Designing an antibody Fv against a GIY-YIG nuclease family protein

The target, a GIY-YIG nuclease family protein from Betaproteobacteria: MDTGSYYVFGLGSGADDLHYIGWTEKSPGREPQQIYSDLAGSGRDDVARWVTQALDSGAIDIFEIETARSAEDARECAQFWGEYYRWLGLEVKAVLC

The starting Fv, numbered sequentially along each chain: VH: QVQLQESGPGLVKPSETLSLTCTVSGFTSDKHLDHWVRQAPGKGLEWLGVINSEGDTDYNTPFTSRLTISVDTSKNQFSLKLSSVTAADTAVYYCAREDVDGDVHWGQGTLVTVSS VL: EIVLTQSPDFQSVTPKEKVTITCRASQSVYKGLHWYQQKPDQSPKLLIKHASELASGIPSRFSGSGSGTDFTLTINSLEAEDAATYYCQQIKSFPWTFGQGTKLEIK

The predicted pose of the binder on its target:
């Protein structure tokens, strides 16, 4: 049964290195490669370049932060955790909306 | 166990600077948020400001011209200076540290009285 | 500045009863809300972090719910030691702010 889940994720080289925070309708735990492919082909050249290079070097990791009920909720969620984690001293380069 | 302890003078004269230091023990991460909060006698909690381990700060609006928060990561300490104090600044002052898990650890508080 | 309004200001309660305390934000704070307990002459103690997560070492009779503007702290089976003042705090937007407090007494 599809519950209409939106996954807010952290993307980087580990839990403390949150290079990007974004959201997707694909599960980071079950479909990480599809998410990487989507980002590598995205319209954001900086993100696509980073993901392509990180995939080539093998220095990439993705994890779920939480789920949301809608794209609007997912965007708000990503912005909240991005700001919160950045203040705590985690490296958050951008929040992908 | 994480412990925070406020230190500094308990009596400050009007127009002078209130100065407090918070010493943290039992905490090993370099990822944290450090806060100062005060509570006037019989009143609620008032957030004063925040500093992170990199020295970034944000202050509550009424205090932006009088408040300085600083951190010394080598001593695991952070400090508060509040200039030009009046009787209205009499309160219990608390330090607190928030960790990456969202847990917040508090000092026991120190009463600072502003009086002639 | 985001104003947090708690209800009720005061409640007298019988042990073993369920207690609810509400916190309403003047604008959305998403899940950026903590709940604290403060006993007389003591520092605040974190109960609930990020609206609904139980803080370390806190008994499971405490729970929190809500997102956005409306939040609830629940004590499912009140114990005598739960007599205290309870505060919500938003941590979404600077300046961070506290609610005015809810004092809970035992009948």
């Amino acid at each position: 049964m599809d519950t209409g889940s939106y996954y807010v994720f952290g993307l980087g080289s580990g839990a403390d290195d949150l290079h990007y925070i974004g959201w997707t309708e694909k599960s980071p735990g079950r479909e990480p490669q599809q998410i990487y492919s989507d980002l590598a082909g995205s319209g954001r050249d900086d993100v696509a370049r980073w993901v392509t290079q990180a995939l080539d070097s093998g220095a990439i990791d993705i994890f779920e932060i939480e789920t949301a009920r809608s794209a609007e909720d997912a965007r708000e969620c990503a912005q909240f955790w991005g700001e919160y984690y950045r203040w705590l001293g985690l490296e958050v380069k951008a929040v992908l909306c | 166990q994480v412990q925070l302890q406020e230190s500094g003078p308990g009596l400050v004269k009007p127009s002078e600077t209130l100065s407090l230091t918070c010493t943290v023990s039992g905490f090993t991460s370099d990822k944290h948020l450090d806060h100062w909060v005060r509570q006037a006698p019989g009143k609620g909690l008032e957030w004063l400001g925040v500093i992170n381990s990199e020295g970034d700060t944000d202050y509550n609006t009424p205090f932006t011209s009088r408040l300085t928060i600083s951190v010394d990561t080598s001593k695991n300490q952070f400090s508060l200076k509040l200039s030009s104090v009046t009787a209205a600044d009499t309160a219990v002052y608390y330090c607190a540290r928030e960790d990456v898990d969202g847990d917040v650890h508090w000092g026991q508080g120190t009463l600072v009285t502003v009086s002639s | 500045e985001i104003v947090l309004t708690q209800s009720p200001d005061f409640q007298s309660v019988t042990p073993k009863e369920k207690v609810t305390i509400t916190c309403r934000a003047s604008q959305s704070v998403y899940k950026g809300l903590h709940w604290y307990q403060q006993k007389p002459d003591q520092s605040p103690k974190l109960l609930i972090k990020h609206a609904s997560e139980l803080a370390s070492g806190i008994p499971s009779r405490f729970s929190g719910s809500g997102s956005g503007t409306d939040f609830t702290l629940t004590i499912n089976s009140l114990e005598a030691e739960d007599a205290a003042t309870y505060y919500c705090q938003q941590i979404k937007s600077f300046p961070w702010t506290f609610g005015q407090g809810t004092k809970l007494e035992i009948k």

Every structure and binding outcome here is a computed prediction, and nothing is measured in the laboratory.

1. Is this binder improved by heavy-chain D99N? It appears not; predicted binding stays about the same. Both side chains only graze target Y84 and L88, so the charge seems to matter little. Nearby contacts trade off: heavy-chain V100 settles against target L88, while heavy-chain H32 loses its backbone hydrogen bond to that residue.

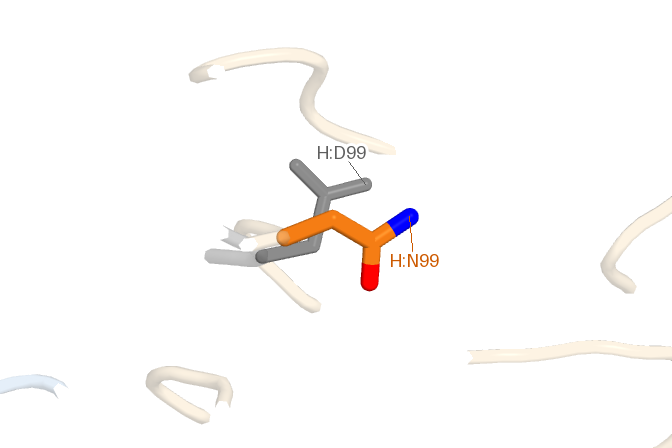
Heavy-chain D99N, old side chain gray and new orange, with no target residue (blue in other close-ups) near enough to draw. Only one of the repeated predictions is pictured each time, with dashes for its possible hydrogen bonds; only those that persist from model to model count as bonds in the text.

2. Can we order heavy-chain H32G and D56S without worrying about losing binding? Yes, predicted binding holds steady, though the starting design remains the current lead. Glycine keeps the hydrogen bond to target L88, which uses only backbone atoms, and serine rests against target W87 as aspartate does.

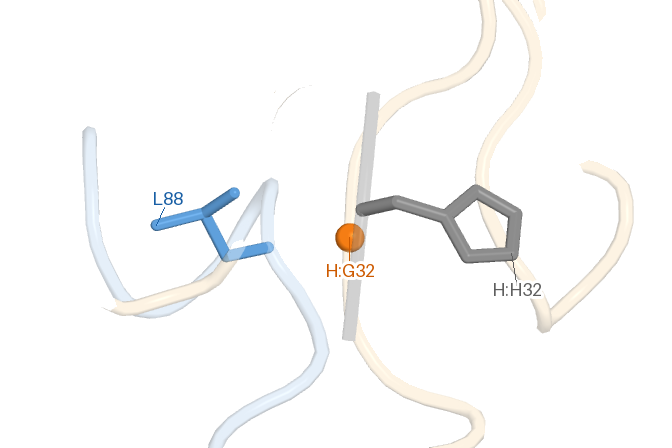
Heavy-chain H32G beside target L88.

3. Is the light-chain G32D variant worse at binding than the current lead? Yes, it is predicted to be far worse, and it cannot be placed reliably on the target. The glycine lies at the edge of target F80, where a charged side chain probably finds too little room and too little water.

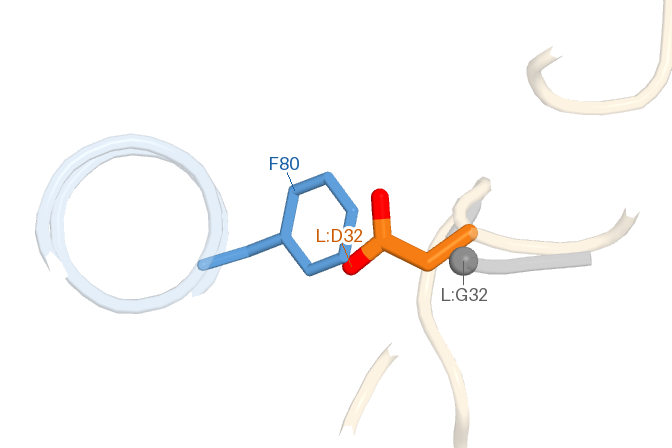
Light-chain G32D, overlaid on the earlier pose, beside target F80.

4. Were the binder to carry heavy-chain K31L and L33Y, how would it fare? Likely worse than the current lead. L31 keeps target L90 and exchanges G89 for L88. Y33 retains target W87 and L88 and also reaches Y84, hydrogen-bonding to its backbone. These contacts do not explain the decline, and neither substitution can be singled out.

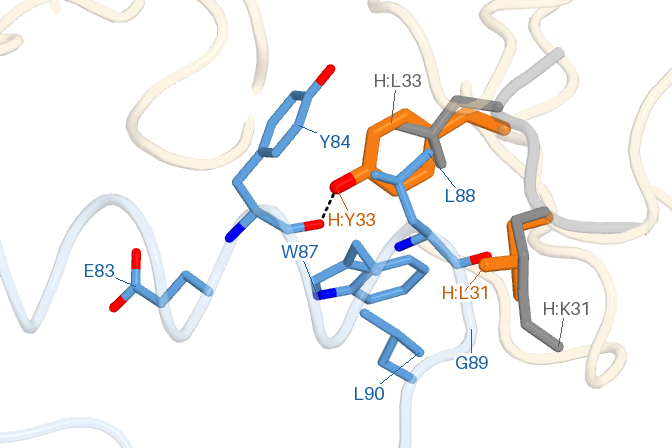
Heavy-chain K31L and L33Y among target Y84, W87, L88, G89 and L90.

5. Would heavy-chain H32V make the binder better? Probably not; it looks unchanged. Valine only brushes target W87 and L88, and the backbone hydrogen bond to L88 disappears. As in step 1, that bond seems dispensable.

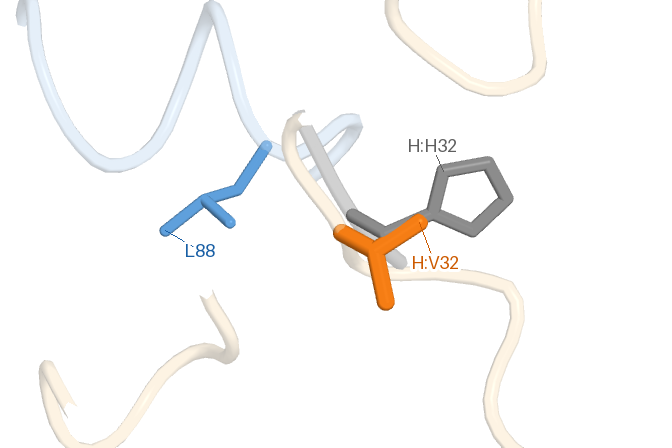
Heavy-chain H32V next to target L88.

6. What does heavy-chain E54G do to affinity? It has no discernible predicted effect. Glutamate hardly reaches target G89 and glycine makes no lasting contact, which suggests there is little here to lose.

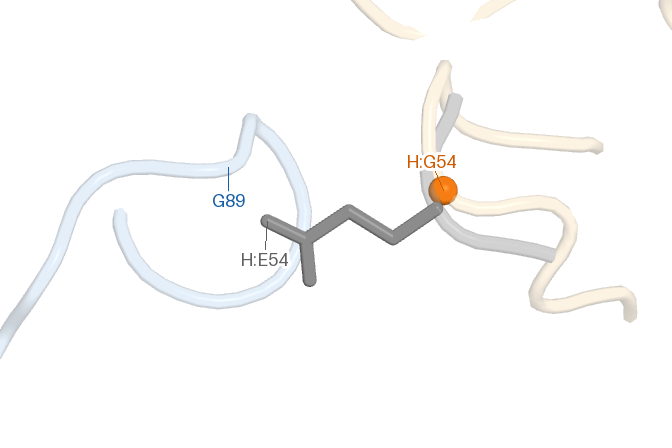
Heavy-chain E54G near target G89.

7. Is the binder improved by heavy-chain S29I, H32P and D56T with light-chain F94Y? It appears not; predicted binding worsens sharply, leaving no trustworthy pose. In the current lead, heavy-chain D56 and light-chain F94 both lie against target W87, while heavy-chain S29 has no stable contact. Proline may distort the loop that bonds to target L88, or tyrosine's hydroxyl may fit poorly beside W87, but this step cannot separate the causes.

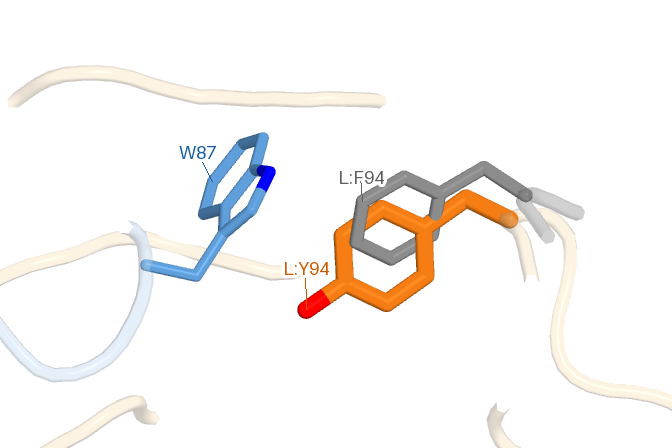
Light-chain F94Y, overlaid on the earlier pose, beside target W87.

8. Can we safely order heavy-chain N52L, D99M and G102W with light-chain Y30M? No, binding is expected to drop steeply, and no dependable pose emerges. Light-chain Y30 normally hydrogen-bonds to target E66 and covers E76, C77 and F80, while heavy-chain N52 engages target W87. Heavy-chain D99 and G102 skim target Y84. Losing the tyrosine ring and forcing tryptophan into a glycine's space are both plausible causes.

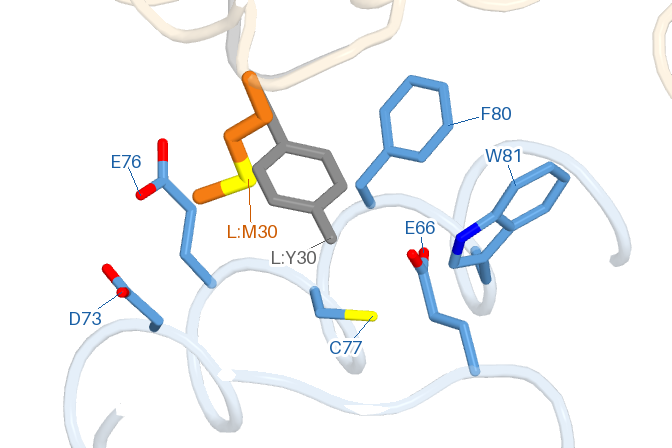
Light-chain Y30M, overlaid on the earlier pose, with target E66, E76, C77 and F80.

9. Is the heavy-chain N52M variant worse at binding than the current lead? No, it is predicted to be better, and it becomes the current lead. Methionine gives up asparagine's hydrogen bond to the target W87 backbone but stays against that residue, whose broad ring probably suits a flexible, nonpolar partner. Heavy-chain D56 leaves target W87, heavy-chain S53 bonds to the target L88 backbone, heavy-chain V100 meets target L88, and light-chain I91 meets target F80. Whether leucine could also serve is unknown, since step 8 mixes it with other substitutions.

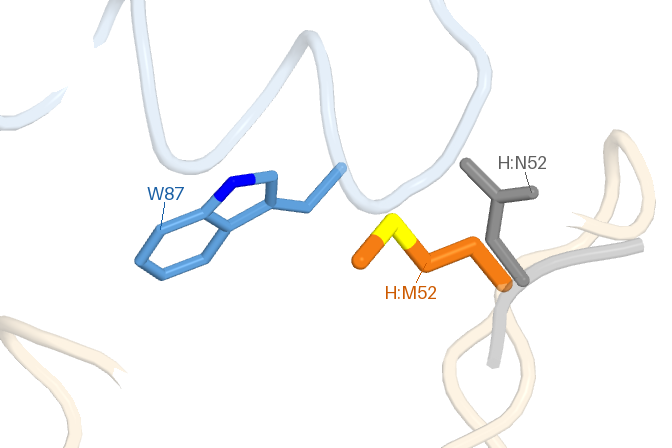
Heavy-chain N52M beside target W87.

10. Were the binder to carry light-chain H50D and S93G, how would it fare? Likely far worse than the current lead, with its placement left uncertain. Light-chain H50 nestles among target F80, W81 and Y84 and hydrogen-bonds to Y84, whereas light-chain S93 only grazes target W87. Burying a carboxylate in that aromatic cluster is the likelier problem, although it is not tested alone.

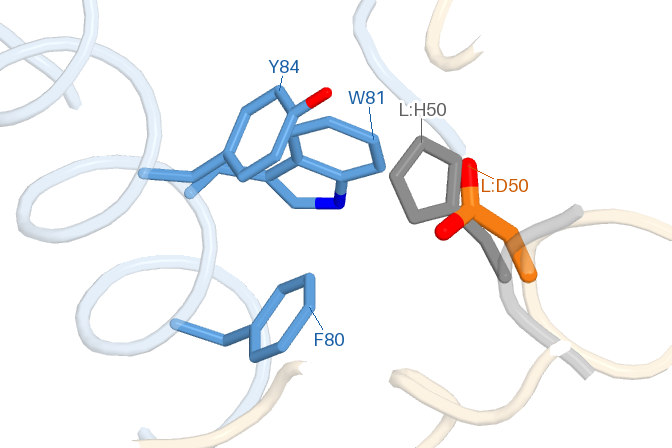
Light-chain H50D with target F80, W81 and Y84.

11. Would light-chain G32V, H50I, K92Y and S93F make the binder better? Probably not; it looks worse, and it docks differently. Position 50 leaves the aromatic cluster and, like V32, merely brushes target L88. Y92 moves from target F80 to A15, F63 and Y85, and F93 also meets target F63. The new contacts apparently fail to make up for the old ones.

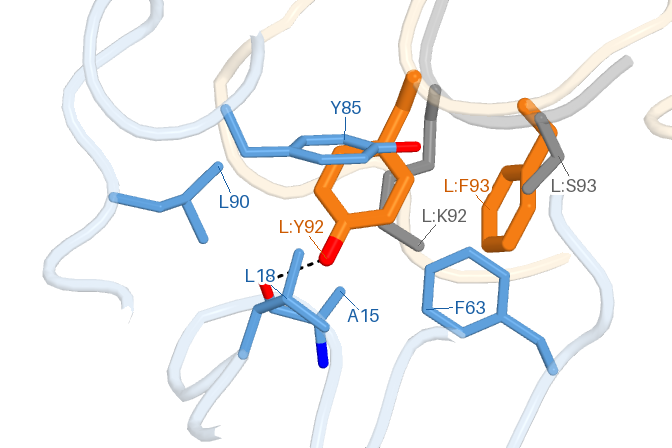
Light-chain K92Y and S93F with target A15, F63 and Y85, the old binder overlaid on the new pose.

12. How do heavy-chain V100I and light-chain W96R affect affinity? Predicted affinity increases, and both enter the current lead. The longer isoleucine lies against target D16 and L90 instead of L88, while arginine replaces tryptophan's close contact with target W87 by a light touch on Y84 and W87. Heavy-chain D30 no longer sits near the like charge of target D16, which may help. Light-chain K31 exchanges its salt bridge to target E66 for packing and a backbone hydrogen bond. Neither substitution can take the credit alone.

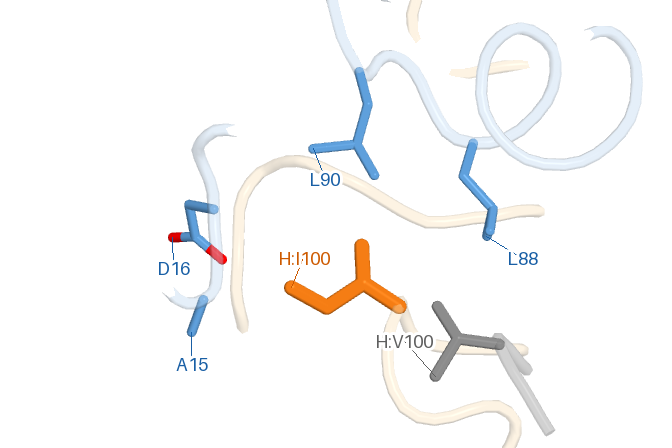
Heavy-chain V100I with target A15, D16, L88 and L90.

13. Is the binder improved by heavy-chain E54A with light-chain F94V? It appears not; computed binding is far worse. Heavy-chain position 54 has no stable contact before or after, and tolerates glycine in step 6, so suspicion falls on F94V. Valine still meets target W87 but probably covers it less well than an aromatic ring does. Heavy-chain I100 also loses target D16.

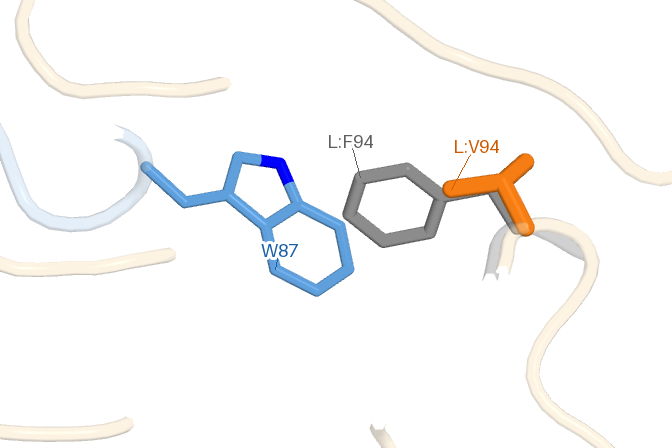
Light-chain F94V beside target W87, the old binder overlaid on the new pose.

14. Can we order heavy-chain H32Y, S53V and D58S with light-chain S52T without fear of losing binding? Yes, binding is predicted to improve, and all four join the current lead. Y32 keeps the backbone hydrogen bond to target L88, V53 loses serine's bond to that residue, and the other two positions stay out of steady contact. The contacts do not account for this gain.

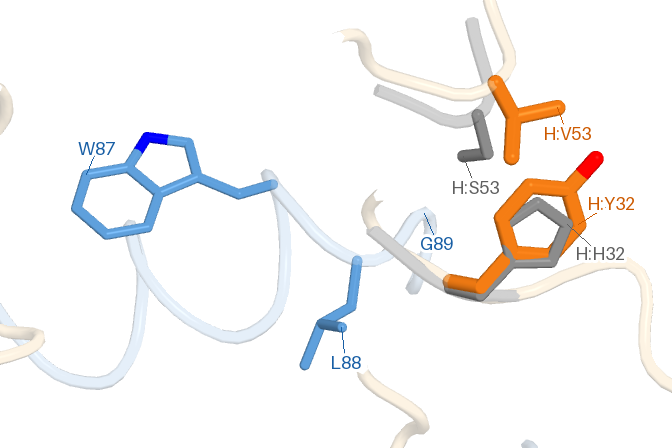
Heavy-chain H32Y and S53V with target W87, L88 and G89.

15. Is a variant with heavy-chain I100V and G102A and light-chain Y30N and K92V worse at binding than the current lead? Yes, it is predicted to be much worse, and the binder slides. Light-chain position 30 abandons target E76, C77 and F80 for L18, and position 92 leaves target F80 for F63 and Y85. Heavy-chain V100 moves to target W87, and heavy-chain A102 bonds to the target L88 backbone. Losing the hold around target F80 may be responsible, though no substitution is isolated.

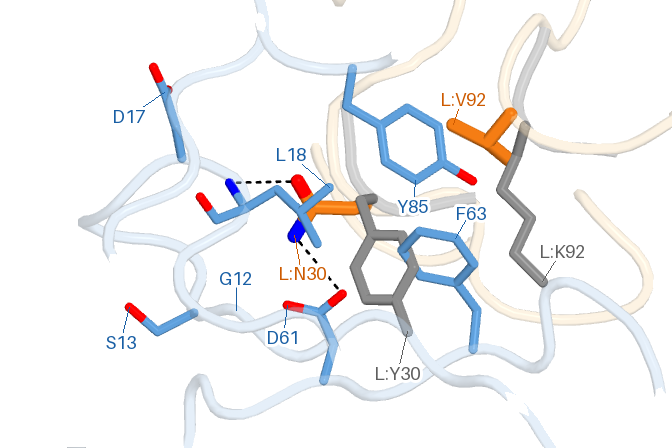
Light-chain Y30N and K92V with target L18, F63 and Y85, the old binder overlaid on the new pose.

The best design comes from step 14 and is predicted to bind far better than the start. It carries heavy-chain H32Y, N52M, S53V, D58S and V100I with light-chain S52T and W96R.

Its sequence: VH: QVQLQESGPGLVKPSETLSLTCTVSGFTSDKYLDHWVRQAPGKGLEWLGVIMVEGDTSYNTPFTSRLTISVDTSKNQFSLKLSSVTAADTAVYYCAREDIDGDVHWGQGTLVTVSS VL: EIVLTQSPDFQSVTPKEKVTITCRASQSVYKGLHWYQQKPDQSPKLLIKHATELASGIPSRFSGSGSGTDFTLTINSLEAEDAATYYCQQIKSFPRTFGQGTKLEIK

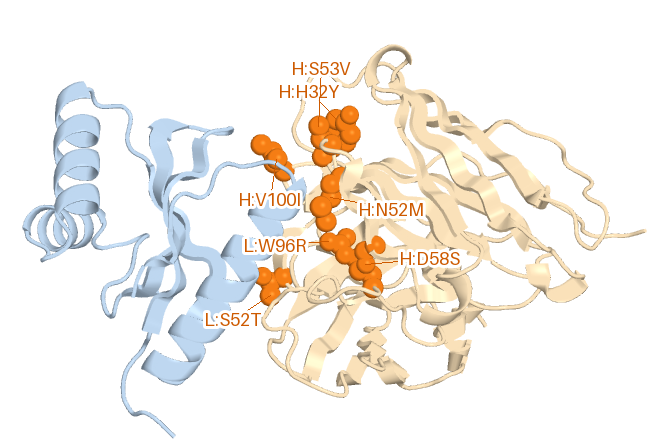
The whole final complex, target pale blue and binder pale orange, with side chains that differ from the start as orange spheres.

So what does this target want? The predictions favor nonpolar and aromatic cover for its helical face of F80, W81, Y84, W87 and L88. On the light chain, that means rings: Y30 against target F80, H50 against target W81 and Y84, and F94 against target W87, supported by light-chain I91 and K92. On the heavy chain, it means L33 and M52 at target W87, with the methionine the only gain traced to a single substitution. Heavy-chain I100 at target D16 and L90 is favored in company with light-chain R96. Heavy-chain E98 and light-chain H50 supply hydrogen bonds to target Y84, and light-chain K31 holds target E66.

Heavy-chain positions 32, 54, 56 and 99 tolerate some change. The predictions disfavor aspartate in place of light-chain G32. Less certainly, because the evidence comes from combined substitutions, they also disfavor replacing light-chain Y30, H50 or F94, or introducing heavy-chain P32 or W102.